A nanobody interface on the RecQ helicase of Staphylococcus

The nanobody studied here covers a helical surface of the ATP-dependent DNA helicase RecQ from Staphylococcus, where aliphatic and aromatic side chains lie among lysines and a glutamate. The target sequence may represent a single domain of the protein.

Target: MILQLKKLLSNEVEVFTTPFKQKATEKVFINTVEGVDRVLFSQLVEVRKKLSDKLTIAPVSIFSDYTLEEFAKRKPASKQDMINIDGVGSYKLKHYCPAFLETIQNYKAKV

Starting nanobody: QVQLQESGGGLVQPGGSLRLSCAASGTVSSFIDSGWYRQAPGKERELVASISFLGNKKYAESVEGRFTISRDNVKNTLYLQMNSLKPEDTAMYYCRDDWIESWGQGTQVTVSS

In silico complex, binder last:
Amino acid sequence: MILQLKKLLSNEVEVFTTPFKQKATEKVFINTVEGVDRVLFSQLVEVRKKLSDKLTIAPVSIFSDYTLEEFAKRKPASKQDMINIDGVGSYKLKHYCPAFLETIQNYKAKV
Amino acid sequence: QVQLQESGGGLVQPGGSLRLSCAASGTVSSFIDSGWYRQAPGKERELVASISFLGNKKYAESVEGRFTISRDNVKNTLYLQMNSLKPEDTAMYYCRDDWIESWGQGTQVTVSS
């Protein structure tokens, strides 16, 4: 139980405390290359904040953290890819998604 | 609902410069994603320059290096600086705010000796 909490709270602890599930840890870690997914997620959170400030609405009204985590994980390349992600409807696809798509595309071009 | 008003057009000699401005009446336009278009007689309206929310700029090949799009987020004003103007730049110029899907009435730019 305590070991599981340490695993959830720290990546370094996960490396030291998961000798029996290294394969699953590596698969999840590969999907977030060296915290690159965490870096992208941070950038998407910044975009959400800038957009919500400009529009004077709550950040969650743009996209939830869950949806931004899916963006950082799946790295959609098009609106067609984005509409299939939970939390993306036609209004958000038209108005909000362009900024996030551009961020993802720019991120992928540098990495 | 919101009207966009272009200004800054006029008659100019080849090689000259003009700066177009686009202002919104009302509080709904923010130029989050916006652009300048132009239409010459007998031609279709074409994109000249665009600027995204993140500030990325795109230009038509025919104007790249000569035109600069910019946005003033405090004044909610969109600009097009046009340098090294050529007769082929003669057209009615329109601004567009993609958020409200609205056009201005246009400002005429004429490049002639």
């Amino acid at each position: 139980m305590i070991l599981q909490l340490k695993k959830l709270l720290s990546n370094e602890v996960e490396v030291f405390t998961t000798p029996f599930k290294q394969k699953a840890t590596e698969k999840v870690f590969i999907n977030t290359v060296e915290g690159v997914d965490r870096v992208l997620f941070s950038q998407l959170v910044e975009v959400r904040k800038k957009l919500s400030d400009k529009l004077t609405i709550a950040p969650v009204s743009i996209f939830s953290d869950y949806t931004l985590e899916e963006f950082a994980k799946r790295k959609p390349a098009s609106k067609q890819d984005m509409i299939n992600i939970d939390g993306v409807g036609s209004y958000k696809l038209k108005h909000y998604c362009p900024a996030f798509l551009e961020t993802i595309q720019n991120y992928k071009a540098k990495v | 609902q919101v009207q966009l008003q272009e200004s800054g057009g006029g008659l100019v000699q080849p090689g000259g410069s003009l700066r177009l401005s686009c202002a919104a009446s009302g509080t709904v336009s923010s130029f989050i994603d916006s652009g300048w278009y132009r239409q010459a007689p007998g031609k279709e309206r074409e994109l000249v320059a665009s600027i995204s929310f993140l500030g990325n700029k795109k230009y038509a090949e025919s104007v790249e290096g000569r035109f600069t799009i910019s946005r003033d987020n405090v004044k909610n004003t969109l600009y097009l600086q046009m340098n090294s103007l050529k007769p082929e730049d003669t057209a009615m110029y329109y601004c567009r705010d993609d958020w409200i899907e609205s056009w201005g009435q246009g400002t005429q730019v004429t490049v002639s000796s």

Residues are numbered sequentially along each chain, without an antibody numbering scheme. The covered surface comprises two stretches of the target, V47 to L55 and Y91 to T103. All structures and outcomes are computed, and none is measured experimentally. Every substitution is in the binder, and each variant is compared with the reference, the best design up to that point.

The first variant is N56→T/E101→D. In CDR2, N56 hydrogen-bonds to and packs against target E102, while E101 in CDR3 forms a salt bridge with target K94. The net prediction is improved binding, and this variant becomes the reference. T56 retains the hydrogen bond, D101 retains the salt bridge, and binder I32 gains contact with target L51. Shorter side chains may make the same bonds with less flexibility to lose, but neither substitution can be credited alone.

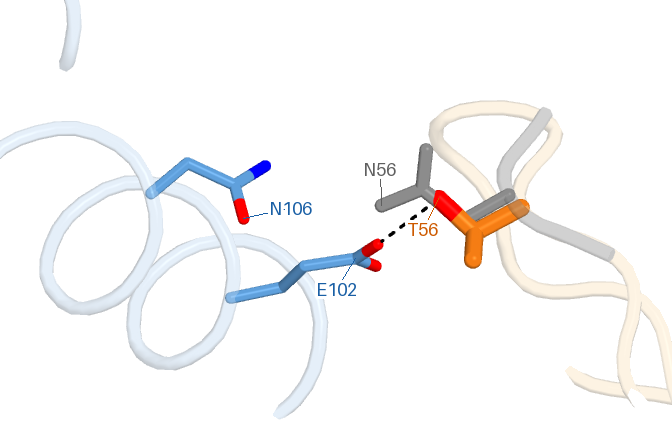
N56→T near target E102 and N106, with the old side chain gray, the new one orange and target residues blue. Dashes in these pictures mark polar contacts in a single prediction; the description keeps to bonds found in a majority of the models.

L54→N changes a CDR2 leucine that lies against target E102. The computed verdict is strongly detrimental. No reliable bound arrangement emerges, possibly because a polar amide cannot replace leucine's nonpolar contact with the glutamate's carbon chain.

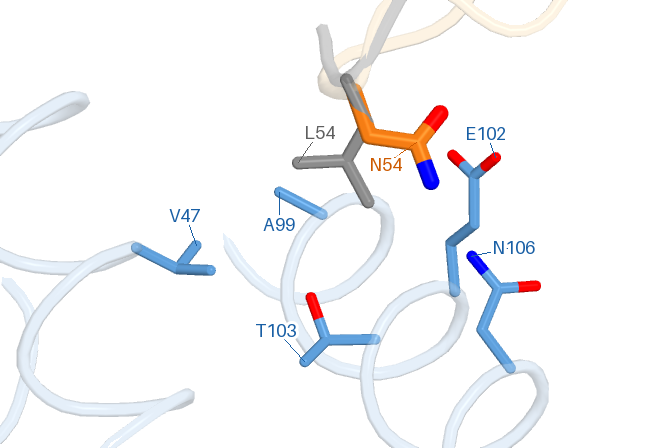
L54→N overlaid on the reference pose, with target A99, E102 and T103.

D98→T alters a CDR3 residue that only grazes target K94 and H95. Given this substitution, binding is expected to be essentially unaltered, and the reference keeps D98. Threonine makes equally marginal contact, suggesting that the charge here contributes little.

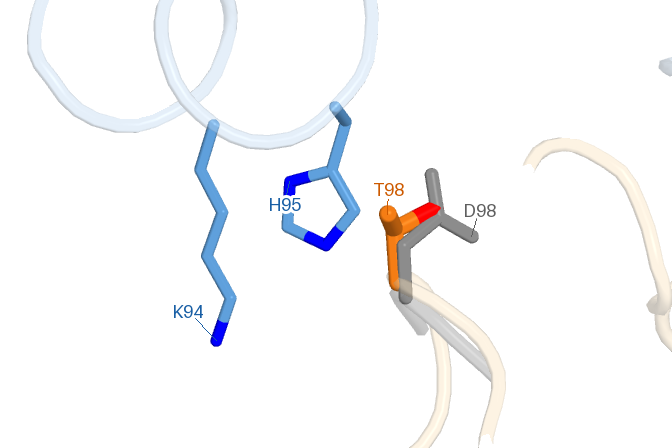
D98→T beside target K94 and H95.

F53→V replaces the CDR2 ring that rests on target K50, L51, K54 and A99. The prediction comes down to much poorer binding. The model cannot place this variant with confidence, and valine is probably too small to span the nonpolar surface those residues form.

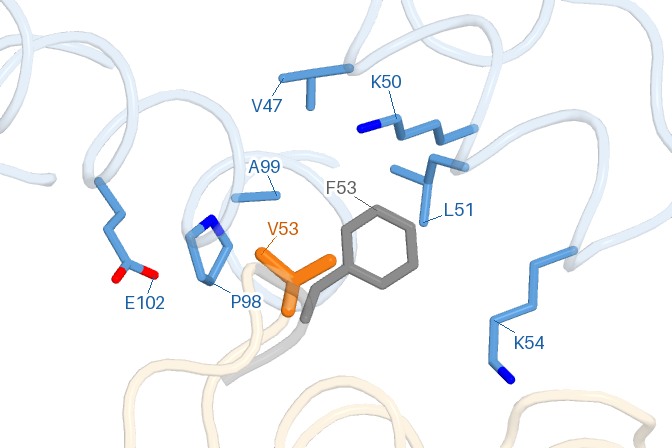
F53→V overlaid on the reference pose, with target K50, L51, K54 and A99.

F53→Y/D98→A adds a hydroxyl to that ring and removes the carboxylate at the fringe of target K94 and H95. The model judges the pair highly detrimental. The binding mode becomes uncertain. A hydroxyl may be hard to accommodate in a nonpolar site, although an effect of A98 cannot be excluded.

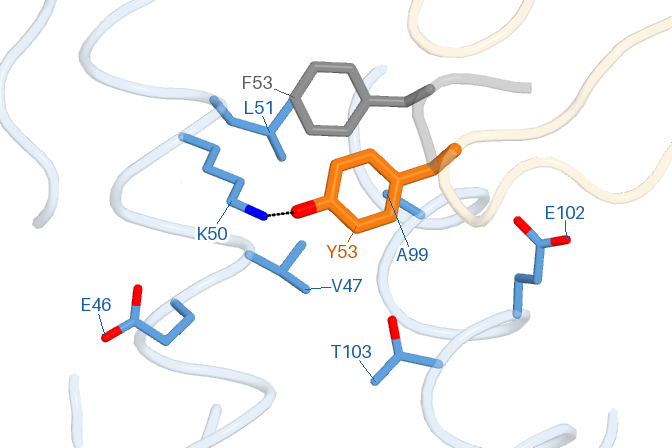
F53→Y among target V47, K50, L51 and A99.

F53→L puts an aliphatic side chain in place of the ring contacting target K50, L51, K54 and A99. With leucine here, expected binding is greatly diminished. Again no dependable pose is found. Hydrophobicity alone therefore seems insufficient, and the site may need the size and flat face of phenylalanine.

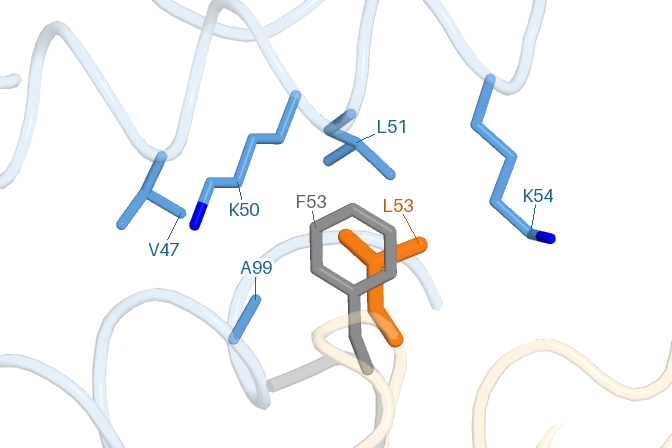
F53→L among target K50, L51, K54 and A99.

L54→V/D98→G shortens the side chain against target E102 and removes the one skirting K94 and H95. The overall result is poorer predicted binding. V54 contacts target A99 and E102, while G98 has no persistent contact. Valine's shorter reach or glycine's added loop flexibility could be responsible, and the pair does not distinguish them.

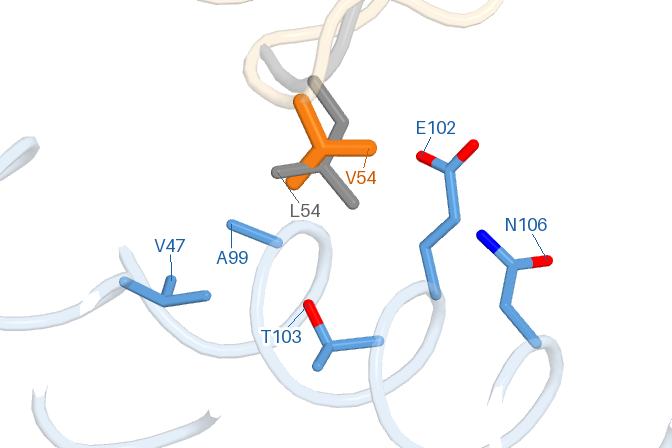
L54→V near target A99, E102 and T103.

L54→T places a small, hydroxyl-bearing residue where leucine meets target E102. On evaluation, it is predicted to be very unfavorable. No well-defined complex results. Threonine resembles valine in shape, and the valine-containing variant keeps a pose, so polarity is a plausible cause.

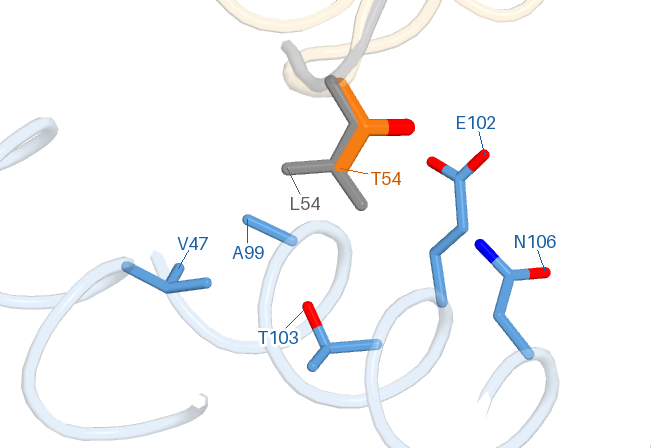
L54→T overlaid on the reference pose, with target A99, E102 and T103.

I100→F changes a CDR3 residue with no sustained target contact. The model expects improved binding, and the variant becomes the reference. F100 also makes no lasting contact, but backbone hydrogen bonds appear from binder D98 to target K94 and from binder W99 to target H95. Meanwhile, binder I32 loses contact with target L51, and binder N73 loses a hydrogen bond to target K54. The ring may act indirectly, settling CDR3 against the helix.

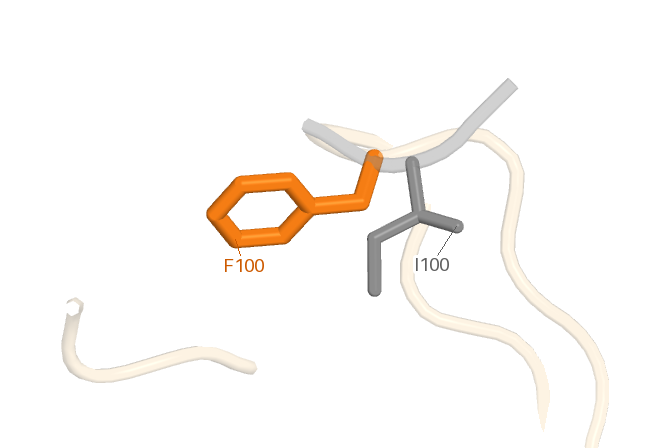
I100→F, with no target residue close enough to be drawn.

S29→A removes the hydroxyl from a CDR1 serine that brushes target K54. On balance, predicted binding improves, and this variant is the new reference. A29 only lightly touches target L55, but the backbone of neighboring V28 gains a hydrogen bond to target K54. A small adjustment of the loop is the likely explanation.

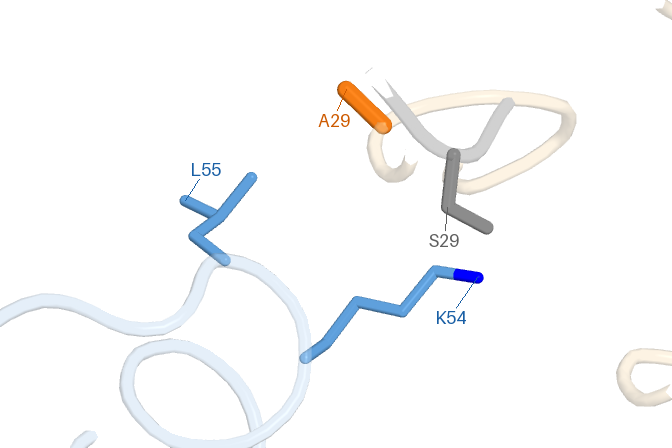
S29→A beside target K54 and L55.

W99→L replaces the CDR3 tryptophan that packs against target L55, H95 and Y96 and forms a backbone hydrogen bond to H95. The modelled effect is strongly detrimental. Leucine keeps both interactions with H95 but loses L55 and Y96. Elsewhere in the binder, A29 packs against target L55, and N73 replaces V28 in bonding to target K54. These shifts apparently cannot compensate for a broad ring that bridges both stretches of the target.

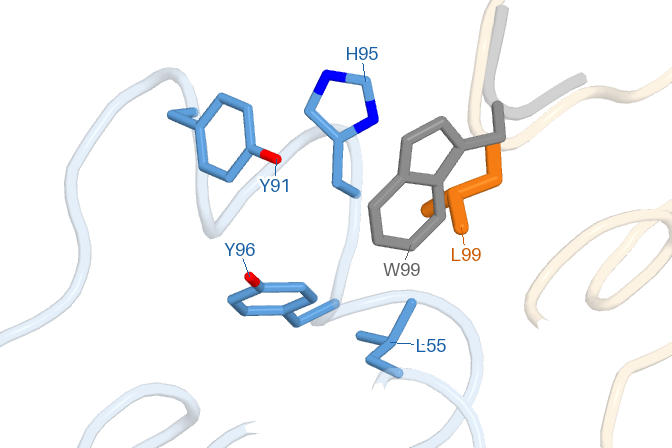
W99→L among target L55, Y91, H95 and Y96.

T56→K/W99→K introduces lysines in place of the threonine bonded to target E102 and the tryptophan against L55, H95 and Y96. Given both, the model expects sharply diminished binding. It finds no convincing placement. Loss of the tryptophan could suffice, judging from W99→L, so the effect of K56 remains unresolved.

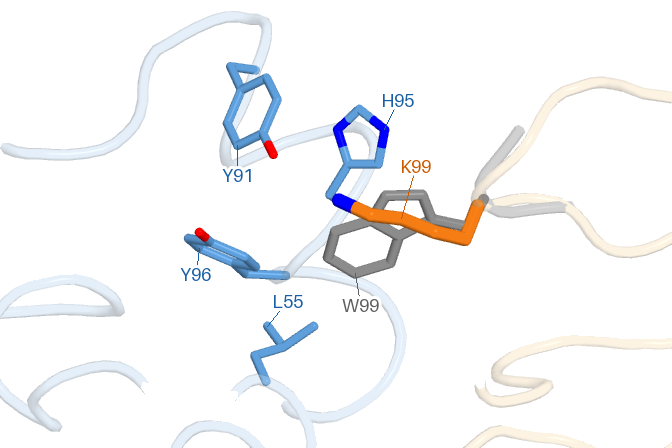
W99→K overlaid on the reference pose, with target L55, Y91, H95 and Y96.

I32→L changes the branching of a CDR1 side chain that, in the current reference, contacts target L51, K54 and L55. The upshot is weaker predicted binding. L32 retains only K54, and contact with target A99 passes from binder F53 to binder L54. Since the two isomers are similarly hydrophobic, the loss probably reflects shape.

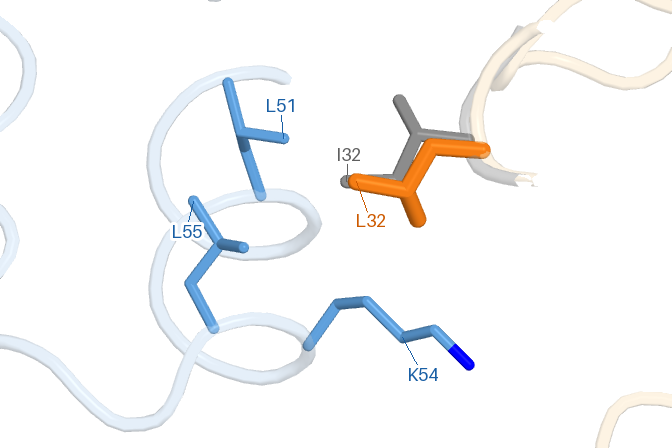
I32→L against target L51, K54 and L55.

S52→L replaces a CDR2 serine that hydrogen-bonds to target E102. The computed assessment is highly unfavorable. L52 merely packs against the glutamate, while binder L54 gains contacts with target V47 and T103 and a backbone hydrogen bond to E102. The added contacts seem not to repay crowding a carboxylate and removing its hydroxyl partner.

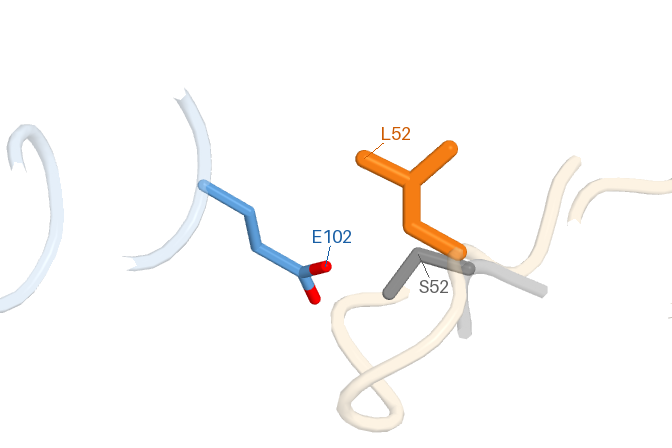
S52→L beside target E102.

D101→N neutralizes the aspartate that forms the salt bridge with target K94. With the amide, binding is expected to be much reduced. N101 has no stable target contact, and the backbone hydrogen bond to target K54 moves from binder V28 to S30. Because asparagine is nearly the same size as aspartate, the missing charge is the likely cause.

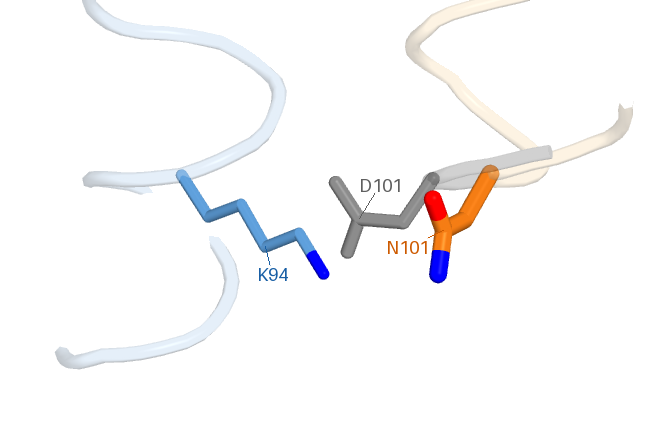
D101→N beside target K94.

L54→F puts an aromatic ring in place of the leucine lying against target E102. The prediction amounts to far poorer binding. No trustworthy pose is obtained. Together with the other substitutions here, this suggests that the position is sensitive to bulk as well as polarity.

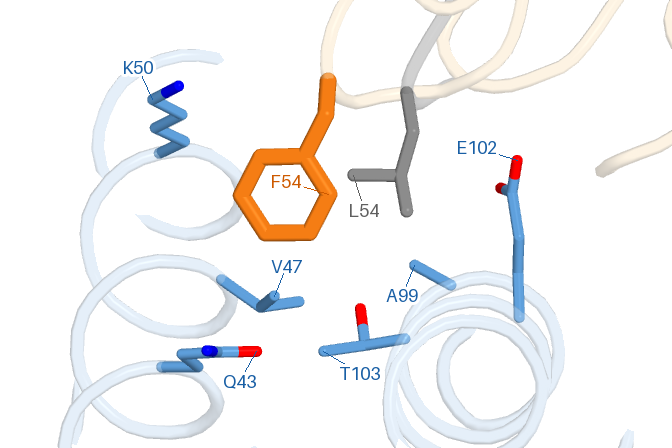
L54→F among target V47, A99, E102 and T103.

The best design overall is S29→A/N56→T/I100→F/E101→D. Its interface is confidently modelled, and it is predicted to bind far better than the starting nanobody.

Final nanobody: QVQLQESGGGLVQPGGSLRLSCAASGTVASFIDSGWYRQAPGKERELVASISFLGTKKYAESVEGRFTISRDNVKNTLYLQMNSLKPEDTAMYYCRDDWFDSWGQGTQVTVSS

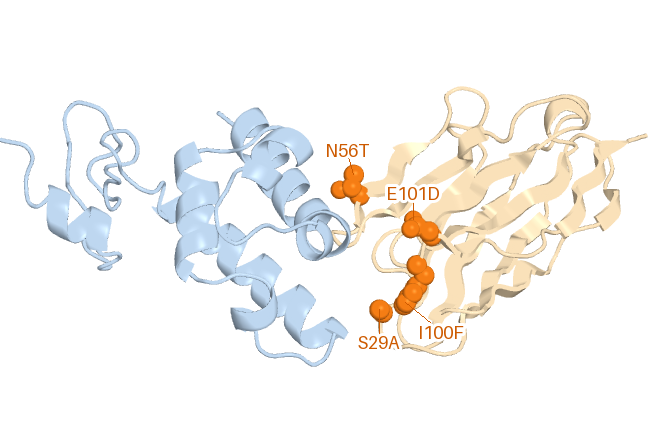
The final complex, with the target pale blue, the binder pale orange and the side chains that differ from the start as orange spheres.

For this target, the predictions favor a binder with closely fitted nonpolar side chains at three positions: phenylalanine at 53 against target K50, L51, K54 and A99, tryptophan at 99 across L55, H95 and Y96, and isoleucine at 32 against L51, K54 and L55. Target E102 is best met by small hydrogen-bond donors at binder positions 52 and 56, with leucine at 54 alongside, and target K94 by an acidic residue at 101. Alanine at 29 and phenylalanine at 100 are also favored, apparently because they help the loop backbones bond to target K54, K94 and H95, while position 98 tolerates threonine as well as aspartate. The predictions argue against replacing either contacting ring with a smaller side chain, changing the branching at 32, putting polar or aromatic residues at 54 or a bulky nonpolar one at 52, and removing the negative charge at 101.